Designing a small binder for a DUF6978 family protein

A leucine sits in one of this target's loops, just after a histidine and a proline, offering a greasy patch in an otherwise largely polar site. The target is a DUF6978 family protein from Lactobacillales, possibly a single domain of it, and the binder was a 94-residue miniprotein. All structures and outcomes here are model predictions, not laboratory measurements.

Target sequence: MDISNLTLQEVNQLIKSNKELIKEFPNQISLIGKIKDDTDVLGNFDGVEYKLHRYRHPLETDRYSIHLRFSNTNECLIRVDVNNGSHRNPDGTIVPPNHVHIYSTVKNCRRDAYAFPLPTEFTDLHSIITALNTFLVYNNIKEYSRR

Starting binder: NPDAEELIAIKDSGDSEKLLEKTLELVKNISAKELLKIILGFAEKNADEDEEKDVKKLKKAIKGNPTLKEAVNFIEIFGPQTVEDYEELLKAIQ

Predicted complex (target, then binder):
């Protein structure tokens, strides 16, 4: 699969594809302070490599984001933003918080240029922990198993 | 650098009030605007889309009348995570 110029069908296939975390998260989630880290994710059947990114603002701890991006291009496949304000799409529409960015096929704009309403599966957003659990399930990412 | 090591130790303890107090002491002789300009330099090296909104707030604060406490909050947002990072910051503010 050529991940440098995906179609919408390929984007949806990659979101649903079976993936796994191939190591433990580098940091334990603390009650306070900034979270900003990446963890390696592997597509089990297609061999596509990703970074799972976790971010929580150090002062506004209900403001956080979680994304999955391609390791080789750093292009975003999917990002969930919580309590980080509205987003203006390139077509001029404004999407209120909370929202999701999905890999855009539109030429000459960033892959994360478009935001959409948050999927209904994201029902519990009170902490980055609960949102992360939903994000892993939504993207079919299995947690790391040591054996 | 003992000040950088102390800041990291306070940060690791989770004592946000003590971190603020120690940081304010170390930057008391620099204006809030000058401190924000130094922080902007760090943000340009390290900030990504996670902090994009905060970069806009930082630039707005530089143009306004910021307090030193407001400037110190931006250190937490953009700032040091390691002893080496704090050493770089402290060198910049002398």
């Amino acid at each position: 699969m050529d991940i440098s110029n995906l179609t919408l069908q390929e984007v949806n296939q990659l979101i649903k594809s079976n993936k796994e975390l191939i190591k433990e998260f580098p940091n334990q989630i603390s009650l306070i302070g900034k979270i900003k880290d990446d963890t390696d994710v592997l597509g089990n059947f297609d061999g596509v490599e990703y970074k799972l990114h976790r971010y929580r603002h150090p002062l506004e701890t209900d403001r956080y984001s979680i994304h999955l991006r391609f390791s080789n291009t750093n292009e975003c496949l999917i990002r969930v933003d919580v309590n980080n304000g509205s987003h203006r799409n390139p077509d001029g529409t404004i999407v209120p918080p909370n929202h999701v960015h999905i890999y855009s096929t539109v030429k000459n704009c960033r892959r994360d240029a478009y935001a959409f309403p948050l999927p209904t599966e994201f029902t519990d957003l009170h902490s980055i922990i609960t949102a992360l659990n939903t994000f892993l399930v939504y993207n079919n990412i299995k947690e790391y198993s040591r054996r | 650098n003992p000040d950088a090591e102390e800041l990291i130790a306070i940060k690791d303890s989770g004592d946000s009030e003590k971190l603020l107090e120690k940081t304010l002491e170390l930057v008391k002789n620099i204006s809030a605007k000058e401190l924000l300009k130094i922080i902007l330099g760090f943000a340009e090296k390290n900030a990504d889309e996670d902090e994009e909104k905060d970069v806009k707030k930082l630039k707005k604060a530089i143009k306004g009348n910021p307090t030193l406490k407001e400037a110190v909050n931006f250190i937490e947002i953009f700032g040091p995570q390691t002893v080496e990072d704090y050493e770089e910051l402290l060198k910049a503010i002398q």

At the start, the binder's acidic loop, D48 to E51, faced the target's K36, H53, Y55, S65, R79 and R110. Helix 4 met the target's H57, E60 and R63, and helix 5 rested on its L59. Each design was compared with the reference, the best binder so far. Substitutions always refer to the binder.

The first design, S16W/E49W/E51W/I77F, had far lower predicted affinity than the start, and could not be placed reliably on the target. It removed the salt bridges from E49 to the target's R79 and R110 and from E51 to K36, and enlarged I77, which lay against H57 and L59. Lost charge and added bulk were both plausible causes.

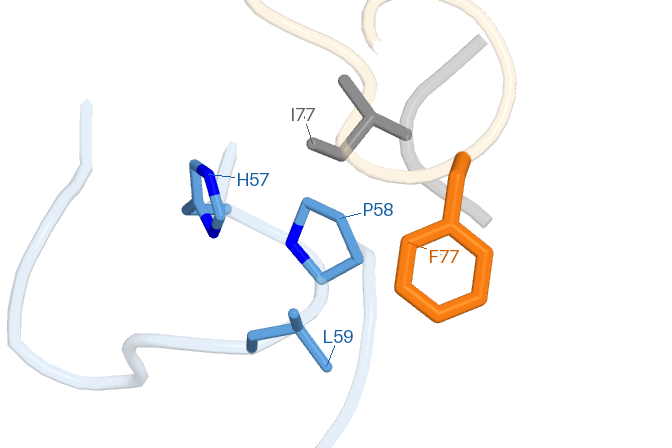
I77F beside the target's H57, P58 and L59, with the old side chain gray, the new one orange and target residues blue. Only one of the repeated predictions is pictured each time, with dashes for its possible hydrogen bonds; the text counts only contacts that most of the models share.

K11H/G41P seemed to leave predicted affinity where it was. Neither position, in helices 1 and 3, kept a steady hold on the target before or after. The binder's N46 gained a backbone hydrogen bond to the target's K36, while its K57 lost a salt bridge to E60. The start remained the reference.

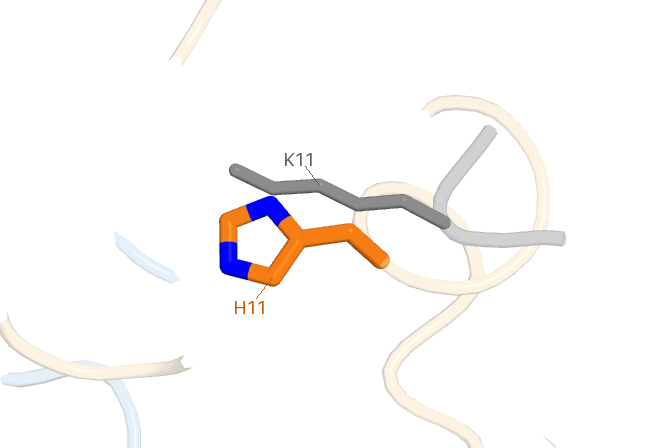
K11H, with no target residue near enough to draw.

With E51V/E76N, the binder was expected to grip more loosely. E51 had paired with the target's K36 and leaned on Y55, whereas valine had no charge and only grazed the ring. N76 still met L59. The binder's D50 picked up K36 but lost hydrogen bonds to S65 and R63, and D54 lost its bond to H57, suggesting a disturbed polar network.

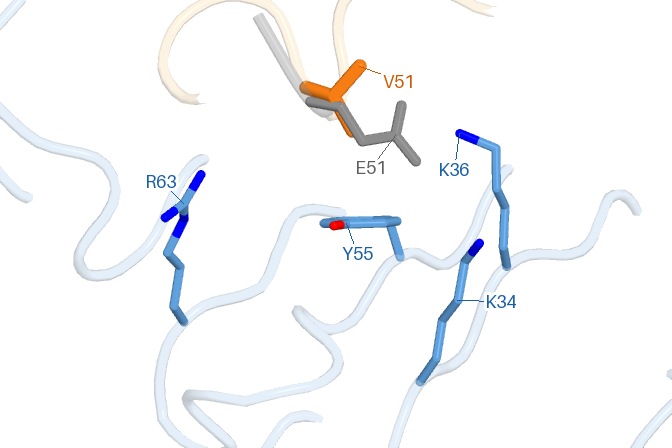
E51V with the target's K34, K36, Y55 and R63.

Predicted engagement fell sharply for E51K/D54R/E76D/I77F, which had no dependable binding position. E51 and D54 had formed salt bridges with the target's K36 and R63, so reversing their charges probably set positive against positive. The two helix 5 substitutions, beside L59, may also have contributed.

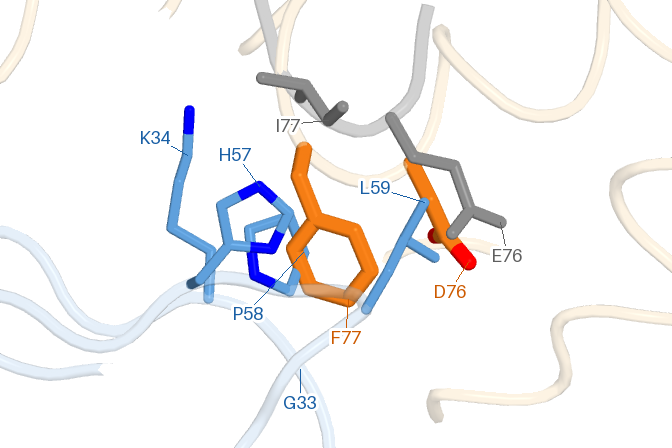
I77F and E76D laid onto the earlier pose, near the target's K34, H57, P58 and L59.

E49Q/I77N had lower predicted affinity. Glutamine traded salt bridges with the target's R79 and R110 for hydrogen bonds to R110 and D112. N77 kept the backbone bond to K34 and touched P58, but gave up isoleucine's contact with H57 and L59. A polar amide was probably a poor match for that leucine, though the lost charge could also have mattered.

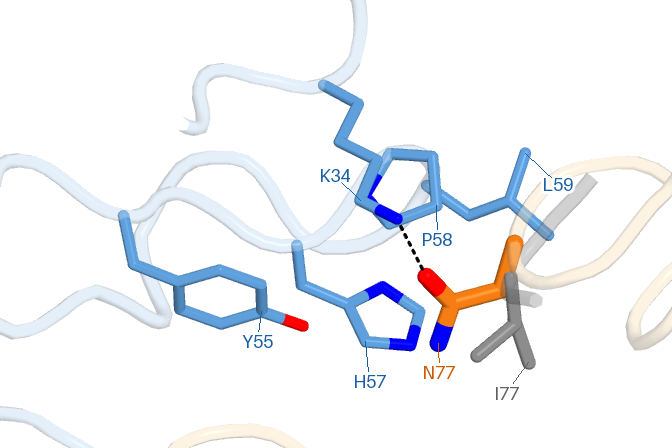
I77N among the target's K34, Y55, H57, P58 and L59.

S16V/E49F/D54H/N73Y appeared to leave modelled affinity far lower, with no trustworthy arrangement of the complex. Rings replaced the acids E49 and D54, which had paired with target arginines, and also N73, which had rested on L59. No single substitution could be blamed.

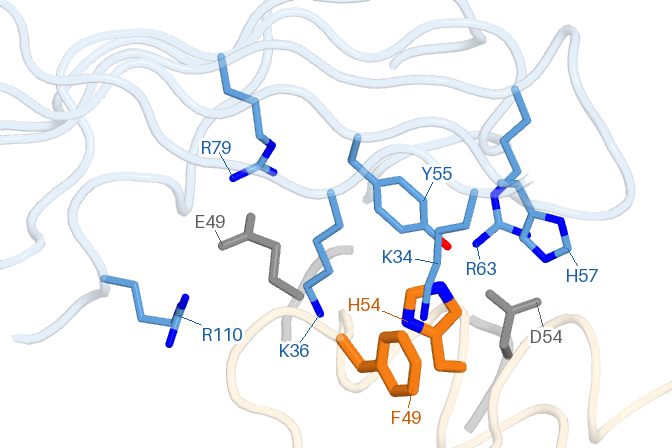
D54H and E49F laid onto the earlier pose, with target residues including H57, R63, R79 and R110.

Once K53L/N73L/E76D/G79E was made, the predicted grip became much looser, and the binder's placement was uncertain. K53 had only brushed the target's N84 and G85, and G79 its K34, while N73 and E76 had lain against L59. Replacing a loop glycine can strain a backbone, but these modest contacts did not explain so large a drop.

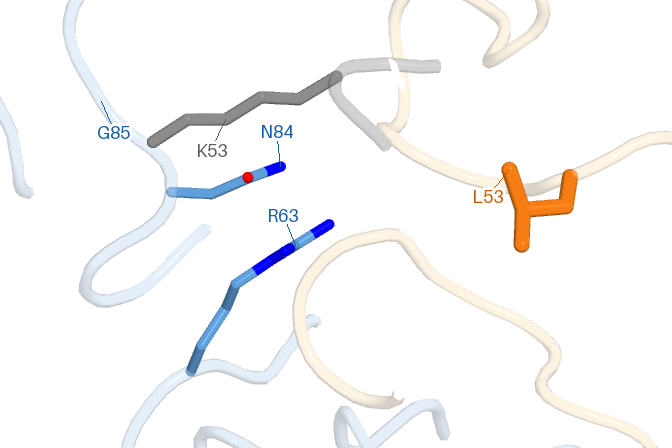
K53L laid onto the earlier pose, near the target's R63, N84 and G85.

Modelled engagement waned steeply with D54S/K57R, again without a reliable pose. D54 had hydrogen-bonded to the target's H57 and paired with R63. The binder's K57 had paired with E60, close to that same R63. Removing the acid while keeping a positive neighbour may have left the target's arginine facing repulsion with nothing to offset it.

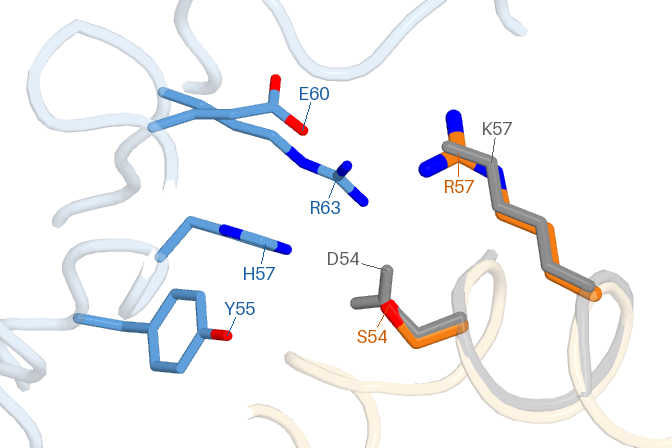
D54S and K57R with the target's Y55, H57, E60 and R63.

N46Y had higher predicted affinity and became the reference. Like the asparagine, this helix 3 tyrosine only skimmed the target's K36. Nearby, the binder's D50 gained a salt bridge to K36, while E49 lost one to R110. The benefit may have been indirect, through the seating of the acidic loop.

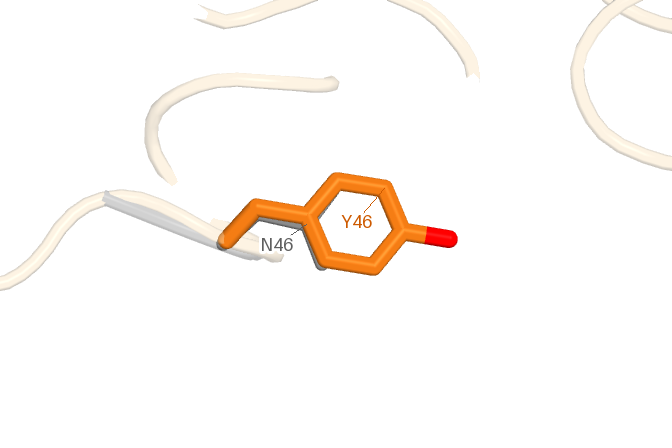
N46Y, with no target residue close enough to show.

D50T seemed to leave computed affinity far below the reference, and no convincing pose emerged. The aspartate had paired with the target's K36, hydrogen-bonded to H53 and S65, lain against H53 and Y55, and made a backbone bond to R63. Neutral, branched threonine presumably could not reproduce a carboxylate's charge and geometry. As a lone substitution, it showed that the prediction depended heavily on this position.

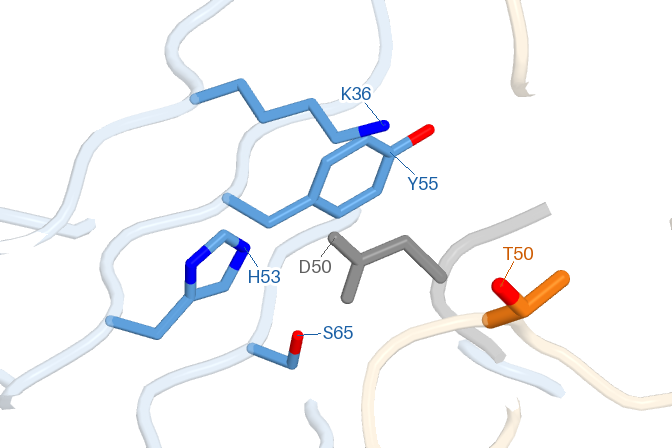
D50T among the target's K36, H53, Y55 and S65.

With L19R/K69L/E76Y/Q81F, the binder was predicted to grip more tightly, and all four substitutions were carried forward. Positions 19, 69 and 81 made no lasting target contact, and Y76 touched P58 and L59 more lightly than the glutamate had. The binder's G79 gained a backbone bond to K34, but D50 lost its bond to S65. The contacts offered no clear reason for the gain.

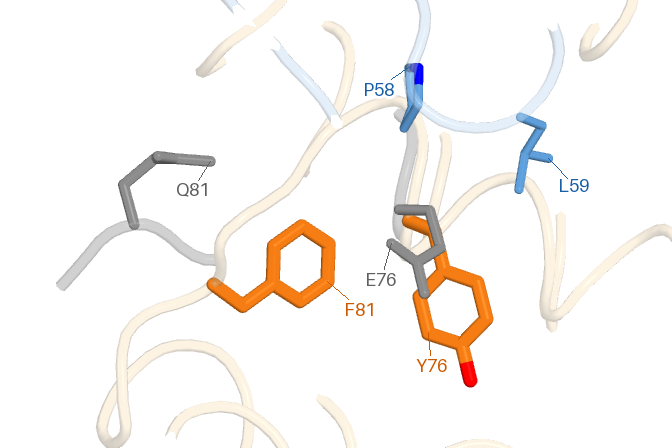
E76Y and Q81F, with the target's P58 and L59.

Predicted engagement weakened with D48F/E49N/D50E/F78Y. F48 gave up a salt bridge to the target's K36 to lie against H53, H67 and R69. N49 bonded to D112 in place of an R110 salt bridge that the reference had regained, and Y78 lost a faint contact with K34. The longer E50 left K36, H53 and Y55 for S65, H67, R79 and N84. The loop thus found new partners, but apparently less suitable ones.

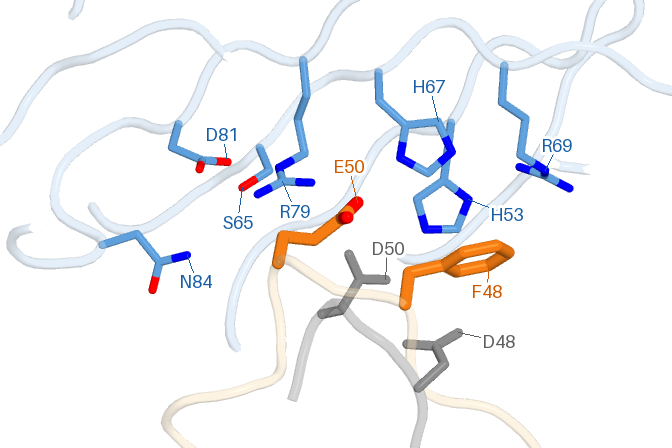
D50E and D48F with target residues including H53, S65, H67, R69 and R79.

Y46H/P66S/L68K/G79V had predicted affinity similar to the reference and was not kept. Histidine grazed the target's K36 as tyrosine had, and positions 66 and 68 stayed clear of the interface. V79 lost glycine's backbone bond to K34, suggesting that this bond was dispensable.

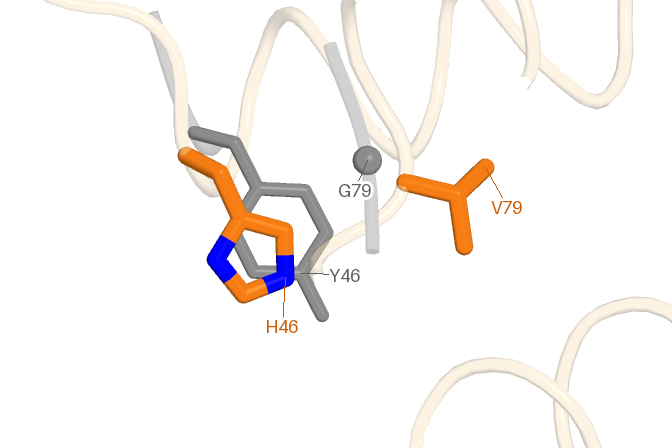
G79V and Y46H, with no target residue in drawing range.

L68K/N73E appeared to raise modelled affinity, and it became the reference. K68 made no steady contact, and E73 rested on the target's L59 as asparagine had. The binder's Y76 now settled against P58 and L59, and V83 against I32, although D50 lost some close contact with K36 and H53. Better nonpolar packing may explain the gain. L68K had already appeared in a neutral design, which hinted at N73E without isolating it.

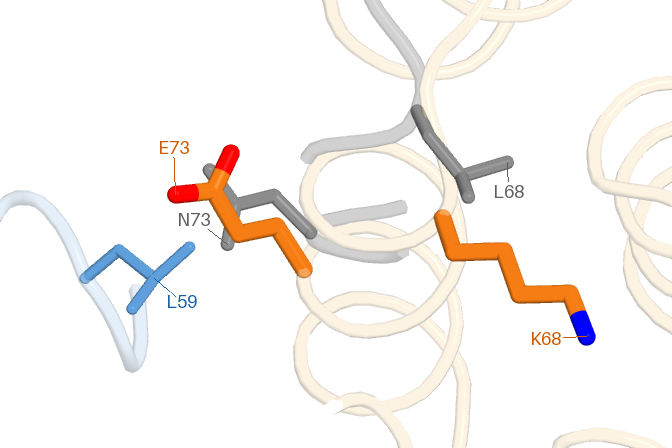
N73E and L68K, with the target's L59.

After P2A/K11N/Y46N/G79V, the expected grip was looser. A2 stayed clear of the target, N11 brushed its I32, N46 brushed K36, and V79 lost a light touch on K34. The binder's Y76 came off L59 and V83 off I32. Undoing the favorable N46Y was a plausible cause, though the other substitutions could have shared in it.

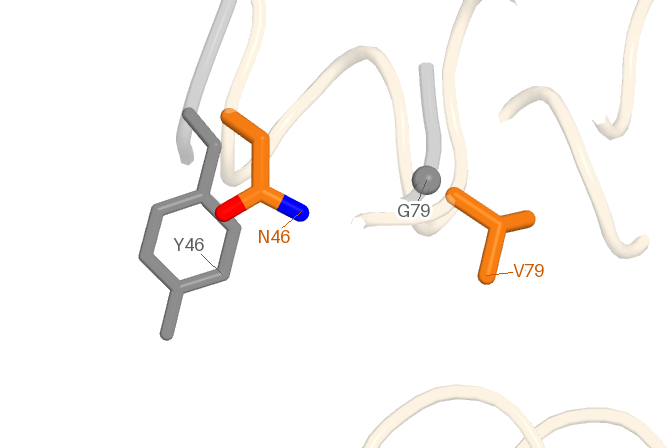
G79V and Y46N, with no target residue near enough to appear.

The best design overall carried L19R/N46Y/L68K/K69L/N73E/E76Y/Q81F. Its predicted binding was far better than the start's, and its interface was modelled with confidence.

Final binder: NPDAEELIAIKDSGDSEKRLEKTLELVKNISAKELLKIILGFAEKYADEDEEKDVKKLKKAIKGNPTKLEAVEFIYIFGPFTVEDYEELLKAIQ

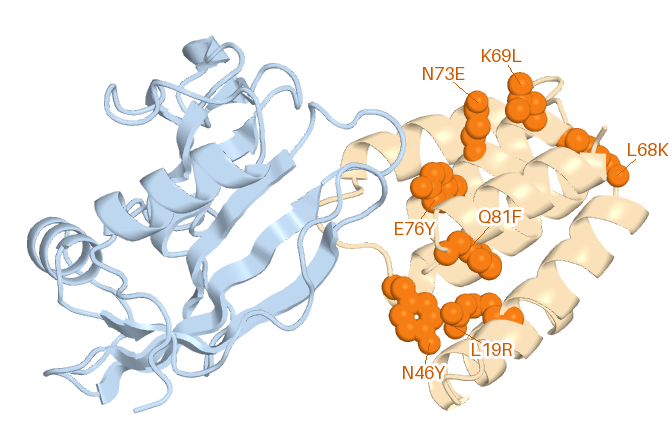
The final complex, with the target pale blue, the binder pale orange and side chains that differ from the start as orange spheres.

Against this target, the predictions favored an acidic core on the binder. The clearest need was aspartate at 50, which in the final model engaged the target's K36, H53, Y55, R63 and S65. Around it, D48 and E51 paired with K36, E52 with R110, and D54 with R63 and H57, while the binder's K57 answered E60 and its K53 met N84.

Beside that core, the predictions favored covering the target's P58 and L59 with nonpolar surface, supplied by I77, Y76, Y86 and the side chain of E73, with V83 on I32. Tyrosine at 46 helped despite making little contact. The substitutions to avoid were D50T and, on the evidence of combined changes only, those that neutralized or reversed the acids at 48, 49, 51 and 54, lengthened D50, or made position 77 polar or aromatic.